Substitutions in a minibinder against riboflavin kinase

The target is riboflavin kinase from Conexibacter sp. CPCC 206217, possibly a single domain of it: MTRSAPPGAMRPHGAITTVEGVVVEGLRLGRQLGFPTANVRLAEDGPAHGVYAGCVLDHAAAINIGVRPTIGDRLEPLAEAYLLDFEGDLYGRRIVIELIQLLRPEQRFDSVEQLTAQIARDVAAVRALCARR

The starting minibinder: MSKEDRKELINLINMTDYAMSQLMQQFEKNPEESDEEKKEAIKELFEIYDKKIEEFFKKVEKR

Co-folded model of the target and the binder:
């Protein structure tokens, strides 16, 4: 079940929806140079999978709604938020992720170049949408 | 380095982590890929972002 934000946190005209939870550990990279994305577990009936423009802690964010394998071969629904212009580690902190606009569905990429190019386009779209706000 | 330069660098570094997460999710959804193909893709991803970070510092150095 997708957990609704408390009434005081949801804006009548802002976000499509919100998701909320405690930030859990993402994938460990062998070469970690920066601040990790904020990953939040979702209820089974959460938002449609895809990449959204959104907001977290007053930062513009690209949010991937999807699934991640867990121990025992189960897939856990997960929101992974990449906050723009953000410094810090949110692990263990409860956050509210505002989903504002679906940018695209999940995509499979034939090359790393295509994947990285799409991420750059996603970030540009997030910045453009947040500049209007 | 300017505030804008600092933001750009931080975003490049964080994009590397985000891109890796996206690549790993794709591996999980396409189990037919060999371990060697996955290893090469991971290497290519880091090379792309390492190059972008190098280009960033060359740009900043010229100012």
């Amino acid at each position: 079940m997708t957990r609704s934000a408390p009434p005081g946190a949801m804006r009548p005209h802002g976000a499509i929806t919100t998701v909320e939870g405690v930030v859990v550990e993402g994938l460990r990279l062998g070469r970690q140079l920066g601040f990790p994305t904020a990953n939040v577990r979702l209820a089974e009936d959460g938002p449609a999978h895809g990449v959204y423009a959104g907001c977290v802690l007053d930062h513009a964010a690209a949010i991937n709604i999807g699934v991640r394998p867990t121990i025992g071969d189960r897939l856990e629904p997960l929101a992974e938020a990449y906050l723009l212009d953000f410094e810090g580690d949110l692990y263990g902190r409860r956050i509210v992720i505002e989903l504002i606009q679906l940018l695209r569905p999940e995509q499979r990429f034939d090359s790393v170049e295509q994947l990285t190019a799409q991420i750059a386009r996603d970030v540009a779209a997030v910045r453009a949408l947040c500049a209007r706000r | 380095m300017s505030k804008e330069d600092r933001k750009e660098l931080i975003n490049l570094i964080n994009m590397t982590d985000y891109a890796m997460s996206q690549l790993m999710q794709q591996f999980e959804k396409n189990p037919e890929e060999s371990d060697e193909e996955k290893k090469e893709a991971i290497k290519e991803l880091f090379e792309i972002y390492d190059k972008k970070i190098e280009e960033f510092f060359k740009k900043v150095e010229k100012r």

All structures here were computed, and every statement about binding rests on a prediction, not a measurement.

Design 1. Y18L/A19V changed neighboring residues in the binder's first helix. Tyr18 had packed against the target's Thr37, Glu80, Tyr82 and Ile119, while Ala19 only grazed Leu115 and Ile119. The variant's predicted affinity sank far below that of the starting design. Val19 made fuller contact with the target's Leu115 and Ile119, but Leu18 no longer reached Thr37 or Glu80. Losing the broad aromatic ring may have been costly, although the substitutions were not tested separately.

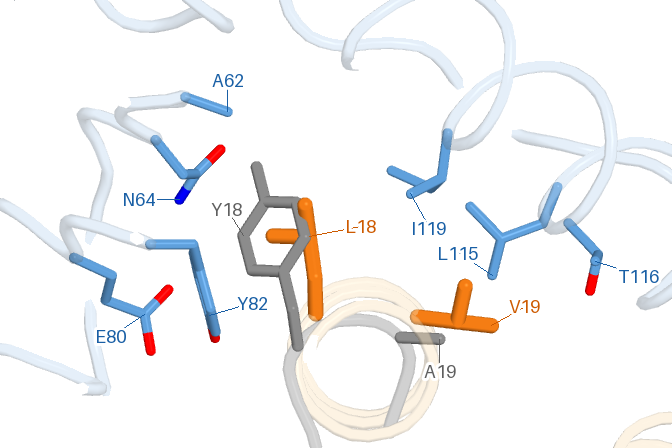
Y18L/A19V near the target's Glu80, Tyr82, Leu115 and Ile119, with old side chains in gray, new ones in orange and target residues in blue. In every panel, a dashed line is a polar contact in that particular model; the discussion ignores those that don't recur across predictions.

Design 2. Q26M replaced a first-helix glutamine that lay against the target's Arg108 and Phe109 and hydrogen-bonded to the Phe109 backbone. For this variant, the predicted binding affinity declined. Met26 kept only the packing against the target's Phe109. Methionine has no side-chain amide, so it probably left that loop's backbone without a useful partner.

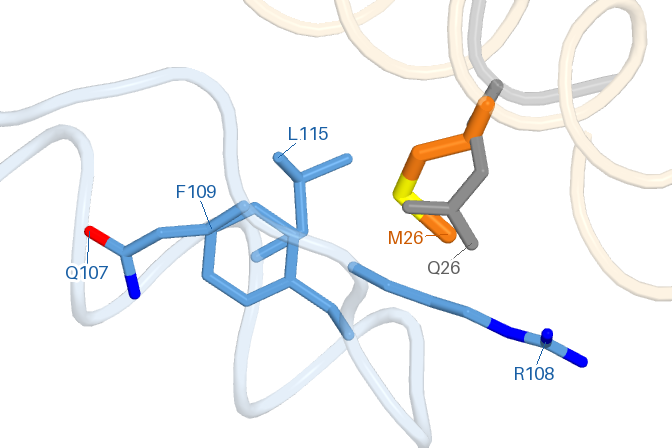
Q26M beside the target's Gln107, Arg108 and Phe109.

Design 3. A19G/L45Y altered both binder helices. Ala19 had lightly touched the target's Leu115 and Ile119, and Leu45, in the second helix, had rested on Val112. The variant's computed affinity was much lower than that of the best design so far, still the starting sequence. Gly19 remained a marginal contact, and Tyr45 reached the target's Leu115 as well as Val112. Glycine may have destabilized the helix, or tyrosine may have been too bulky between the proteins.

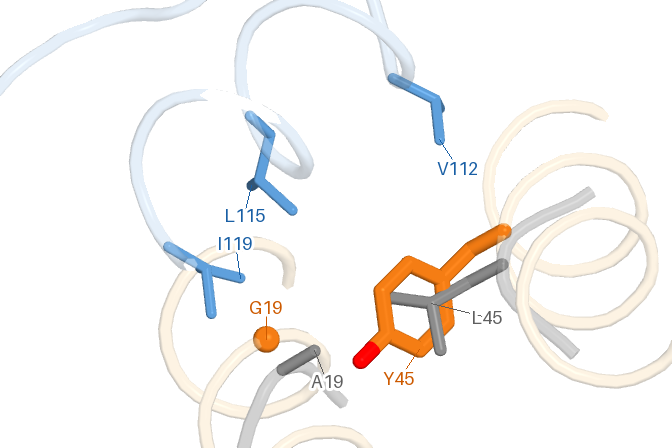
A19G/L45Y with the target's Val112, Leu115 and Ile119.

Design 4. M15V shortened a first-helix side chain that packed against the target's Tyr82 and Ile119. Affinity was predicted to fall below that of the best design so far. Val15 lost contact with the target's Tyr82 and merely brushed Ile119 and Val123. A short, branched side chain apparently could not span the gap, and valine is also less comfortable in a helix.

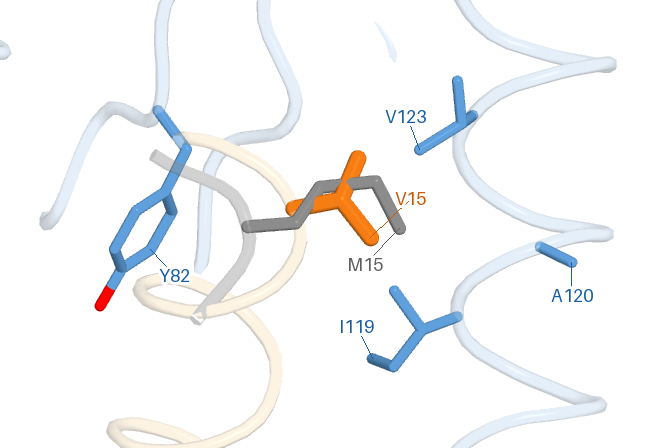
M15V facing the target's Tyr82, Ile119 and Val123.

Design 5. E32S/Y49K changed the binder's loop residue Glu32, which formed a salt bridge with the target's Arg108, and second-helix Tyr49, which lay on Thr116. The modelled binding affinity weakened. Neither new residue held a steady contact, and the binder's Ile48 also came away from the target's Thr116. The lost charge pair, the lost packing or both could have been responsible.

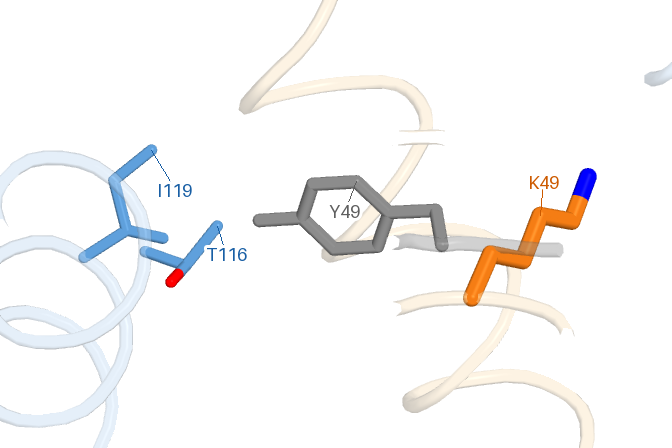
Y49K near the target's Thr116 and Ile119.

Design 6. F46R replaced a second-helix phenylalanine that leaned on the target's Arg31. Predicted affinity was about the same as for the best design so far, and the substitution was not kept. Arg46 placed a positive charge near that target arginine at no evident cost. Long, flexible side chains may be able to avoid each other here, and the ring's packing seemed to contribute little.

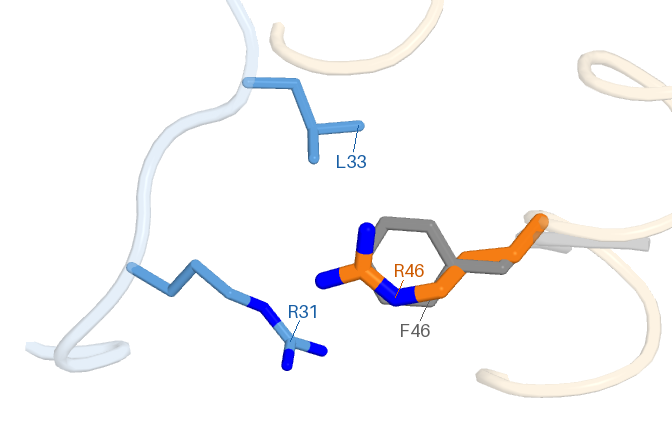
F46R beside the target's Arg31 and Leu33.

Design 7. I10A trimmed a first-helix isoleucine that packed against the target's Glu87. The variant's expected affinity dropped below that of the best design so far. Ala10 touched the target's Phe35 instead, and farther along the helix the binder's Met20 lost contact with the target's Leu29. The larger hydrophobic side chain probably helped seat this end of the helix.

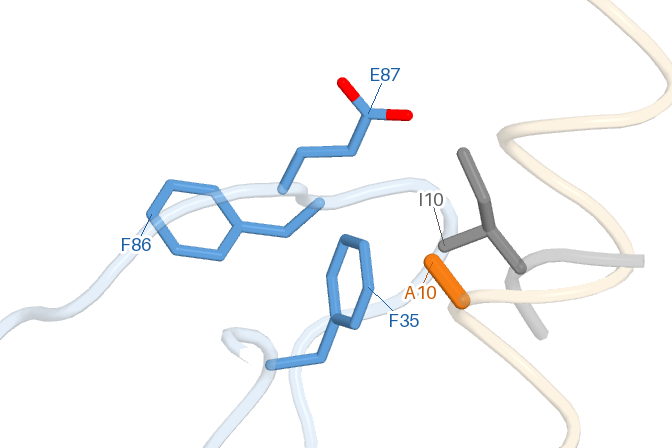
I10A among the target's Phe35, Phe86 and Glu87.

Design 8. R6K/E28P changed opposite ends of the binder's first helix, where Arg6 formed a salt bridge with the target's Glu87 and Glu28 touched Pro69. The predicted binding affinity held steady, and neither substitution was carried forward. Lys6 preserved the salt bridge, while Pro28 made no lasting contact. Proline usually disrupts helices but may have been tolerated so near the end. The binder's Gln22 also lost its hydrogen bonds to the target's Asn64 and Glu80, suggesting that they mattered little.

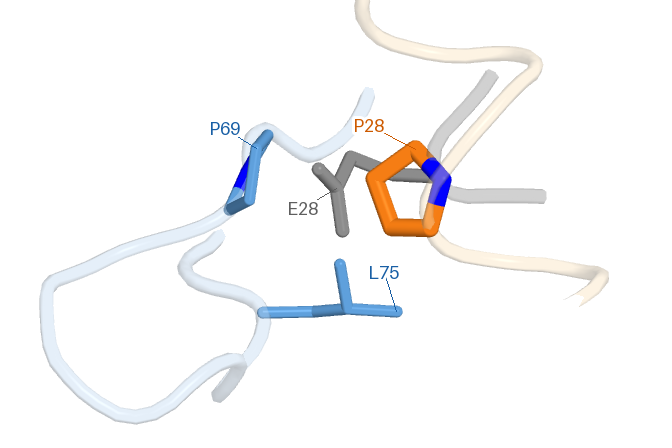
E28P near the target's Pro69 and Leu75.

Design 9. Q22Y/Q26W put aromatic residues in place of two first-helix glutamines. Gln22 had hydrogen-bonded to the target's Asn64 and Glu80, and Gln26 had engaged Arg108 and Phe109. Computed affinity was far lower than that of the best design so far. Tyr22 turned to the target's Arg104, Gln107, Phe109 and Leu115, while Trp26 lay on Arg108 without the hydrogen bond to the Phe109 backbone. That loss, or crowding by the rings, may have outweighed the new contacts.

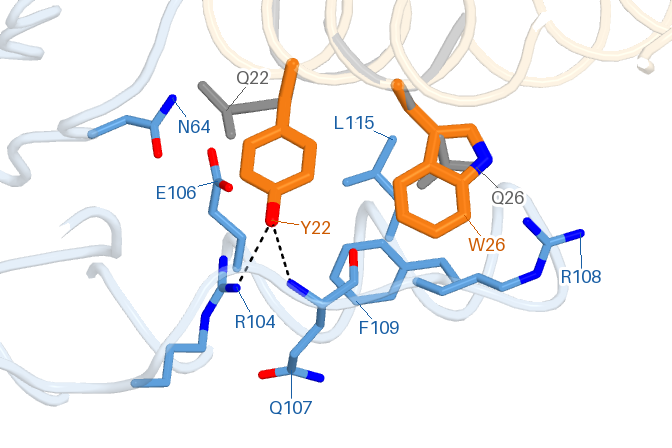
Q22Y/Q26W with the target's Asn64, Arg104, Gln107, Arg108, Phe109 and Leu115.

Design 10. Y49D changed only the binder tyrosine that rested on the target's Thr116. The variant's predicted affinity fell far below that of the best design so far. The complex could not be modelled with confidence, so the contacts of Asp49 were unknown. Together with design 5, this suggested that the position suited a large, uncharged side chain better than a charged one.

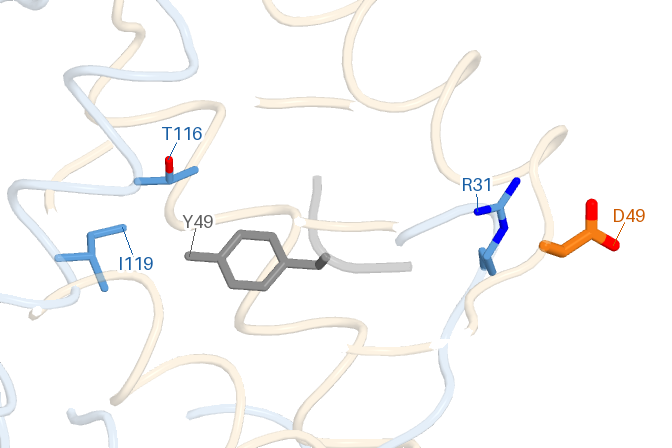
Y49D, laid onto the earlier design's pose, near the target's Arg31, Thr116 and Ile119.

Design 11. F46W enlarged the binder ring that lay against the target's Arg31. The modelled binding affinity was essentially unchanged, and the starting sequence stayed in place. Trp46 packed against the same arginine, and the binder's Glu33 gained a salt bridge with the target's Arg108 to no clear benefit. With phenylalanine, arginine and tryptophan faring alike, position 46 appeared permissive.

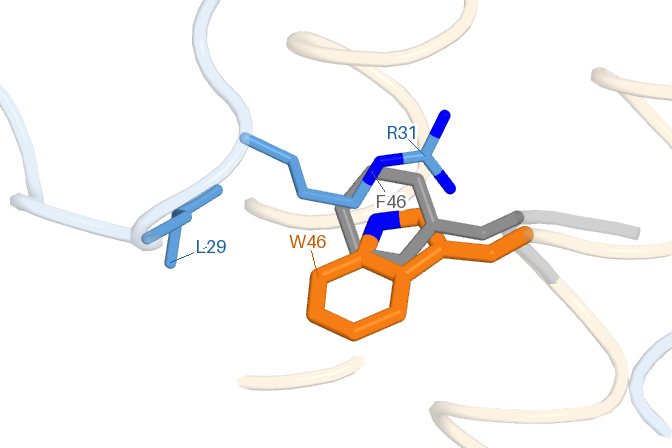
F46W beside the target's Leu29 and Arg31.

Design 12. A41Y replaced a second-helix alanine that only skimmed the target's Val112. Affinity was predicted to be much lower than that of the best design so far. Tyr41 packed against the target's Ser111 and Val112 and hydrogen-bonded to the Asp110 backbone. Elsewhere, the binder's Asn14 and Asn30 lost hydrogen bonds to the target's Phe35 backbone and Arg108, respectively. The large ring may have gained its contacts by nudging the binder out of position.

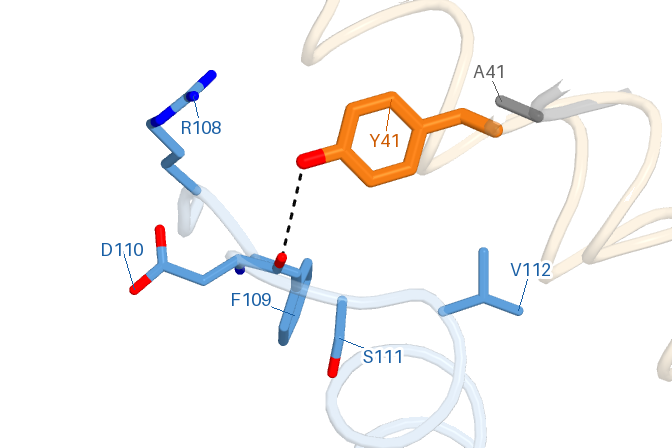
A41Y near the target's Asp110, Ser111 and Val112.

Design 13. Q22L/Q26N returned to the binder glutamines that bonded to the target's Asn64 and Glu80 and to its Phe109 backbone. The variant's predicted affinity rose, making it the best design so far, and both substitutions were carried forward. Leu22 packed against the target's Asn64 and Ile119, while Asn26 kept the Phe109 backbone bond with a shorter amide. The binder's Gln25 now also bonded to the target's Asn64, and its Lys29 to the Arg108 backbone. Trading dispensable polar contacts for compact hydrophobic packing could explain the gain, but neither substitution can be credited alone.

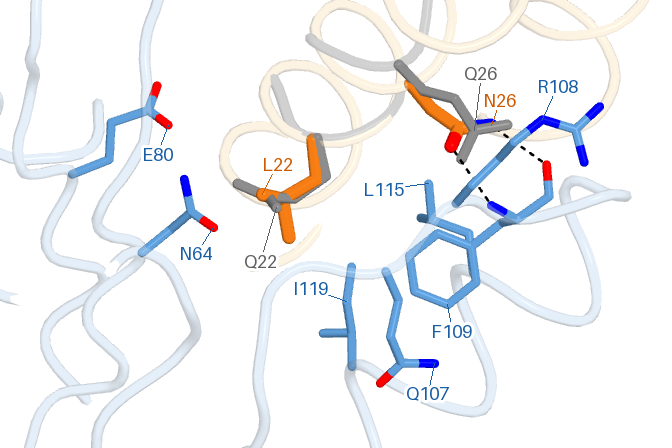
Q22L/Q26N with the target's Asn64, Glu80, Arg108, Phe109 and Ile119.

Design 14. Q25E, added to design 13, charged a first-helix residue that hydrogen-bonded to the target's Asn64 and Glu80. The computed binding affinity stayed about level, and the substitution was set aside. Glu25 kept the bond to the target's Asn64 and touched Val67, but sat near the negative Glu80 and Glu106. New packing and charge repulsion may have roughly cancelled.

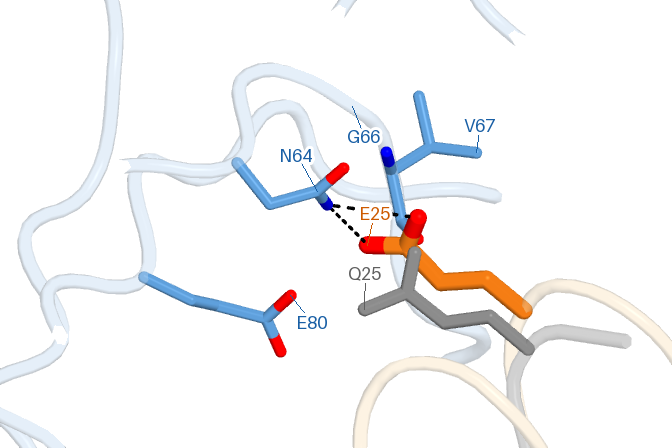
Q25E among the target's Asn64, Val67 and Glu80.

Design 15. M15E, also made in design 13, replaced the binder methionine that now touched the target's Tyr82, Ile119 and Val123. Predicted affinity was higher, and this became the best design so far. Glu15 still packed against the target's Tyr82 and Ile119, with no new salt bridge or hydrogen bond. Unlike valine, glutamate apparently had the reach to preserve that packing, but the contacts did not explain its advantage over methionine.

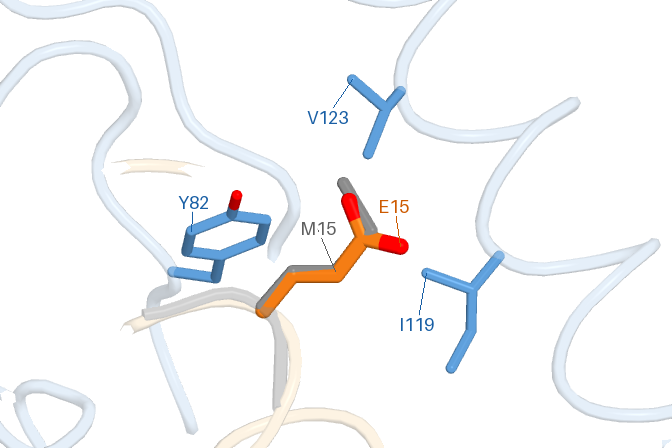
M15E facing the target's Tyr82, Ile119 and Val123.

Design 16. N14S/D17F was made in the first helix of design 15. Asn14 had hydrogen-bonded to the backbone of the target's Phe35 and Phe86 and touched Tyr82, while Asp17 barely reached the loop from Leu33 to Pro36. The variant's expected affinity sank far below that of the best design so far. Ser14 retained only the contact with the target's Tyr82, and Phe17 spread over Leu27, Leu29, Gly30, Leu33 and Phe35. The added packing may not have repaid the lost backbone bonds, or the ring may itself have crowded the loop.

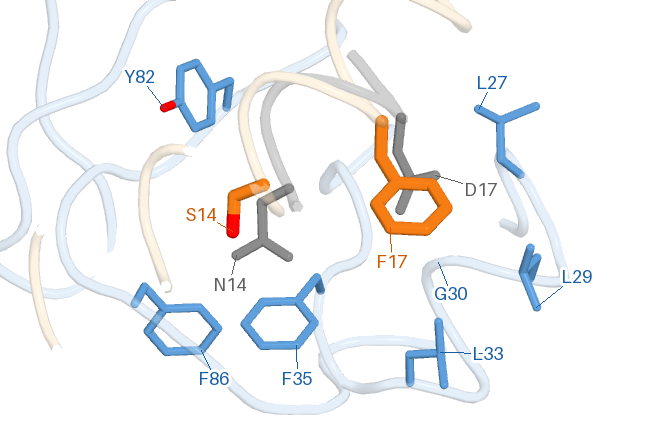
N14S/D17F with the target's Leu27, Leu29, Leu33, Phe35, Tyr82 and Phe86.

Design 17. Q25E was tried again in design 15, where Gln25 still bonded to the target's Asn64 and Glu80. The predicted binding affinity held steady, and the substitution was not kept. Glu25 hydrogen-bonded to the target's Asn64 and Val67 backbone while remaining near Glu80. Once more, a new contact may have offset the repulsion.

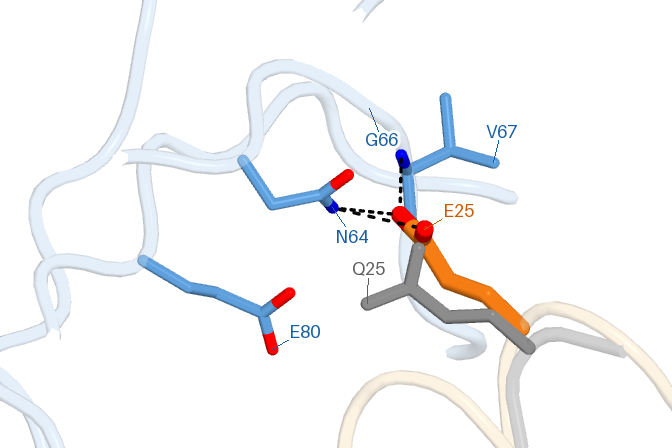
Q25E beside the target's Asn64, Gly66, Val67 and Glu80.

The best design overall was design 15, carrying M15E/Q22L/Q26N, with a confidently modelled interface and a predicted affinity far above that of the start: MSKEDRKELINLINETDYAMSLLMQNFEKNPEESDEEKKEAIKELFEIYDKKIEEFFKKVEKR

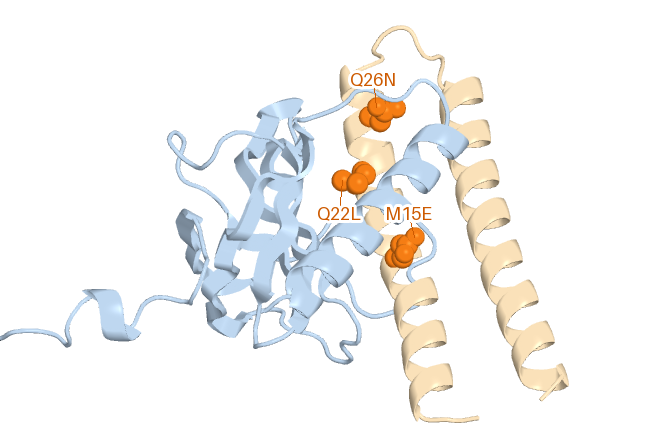
The final complex, with the target in pale blue, the binder in pale orange and side chains that differ from the start as orange spheres.

For this target, the predictions favored a long first helix that combined close packing with hydrogen bonds to loop backbones. Its packing came from Ile10 against the target's Glu87, a side chain at 15 long enough to reach the target's Tyr82 and Ile119, preferably glutamate, and the ring of Tyr18 beside it. The favored pair of Leu22 and Asn26 placed a compact hydrophobic group on the target's Ile119 and an amide at its Phe109 backbone. The binder's Asn11 and Asn14 supplied further backbone bonds, and a positive residue at 6 paired with the target's Glu87.

On the binder's second helix, the predictions favored Tyr49 against the target's Thr116 and a small residue at 41, while positions 46 and, on the first helix, 25 tolerated the alternatives tried. They disfavored shortening 10 or 15 to alanine or valine, removing the amide at 26 and putting aspartate at 49. Designs that introduced large rings at 17, 22, 26, 41 or 45 all had much weaker predicted binding, though only position 41 was tested alone, so extra contacts were not in themselves a sign of a better binder.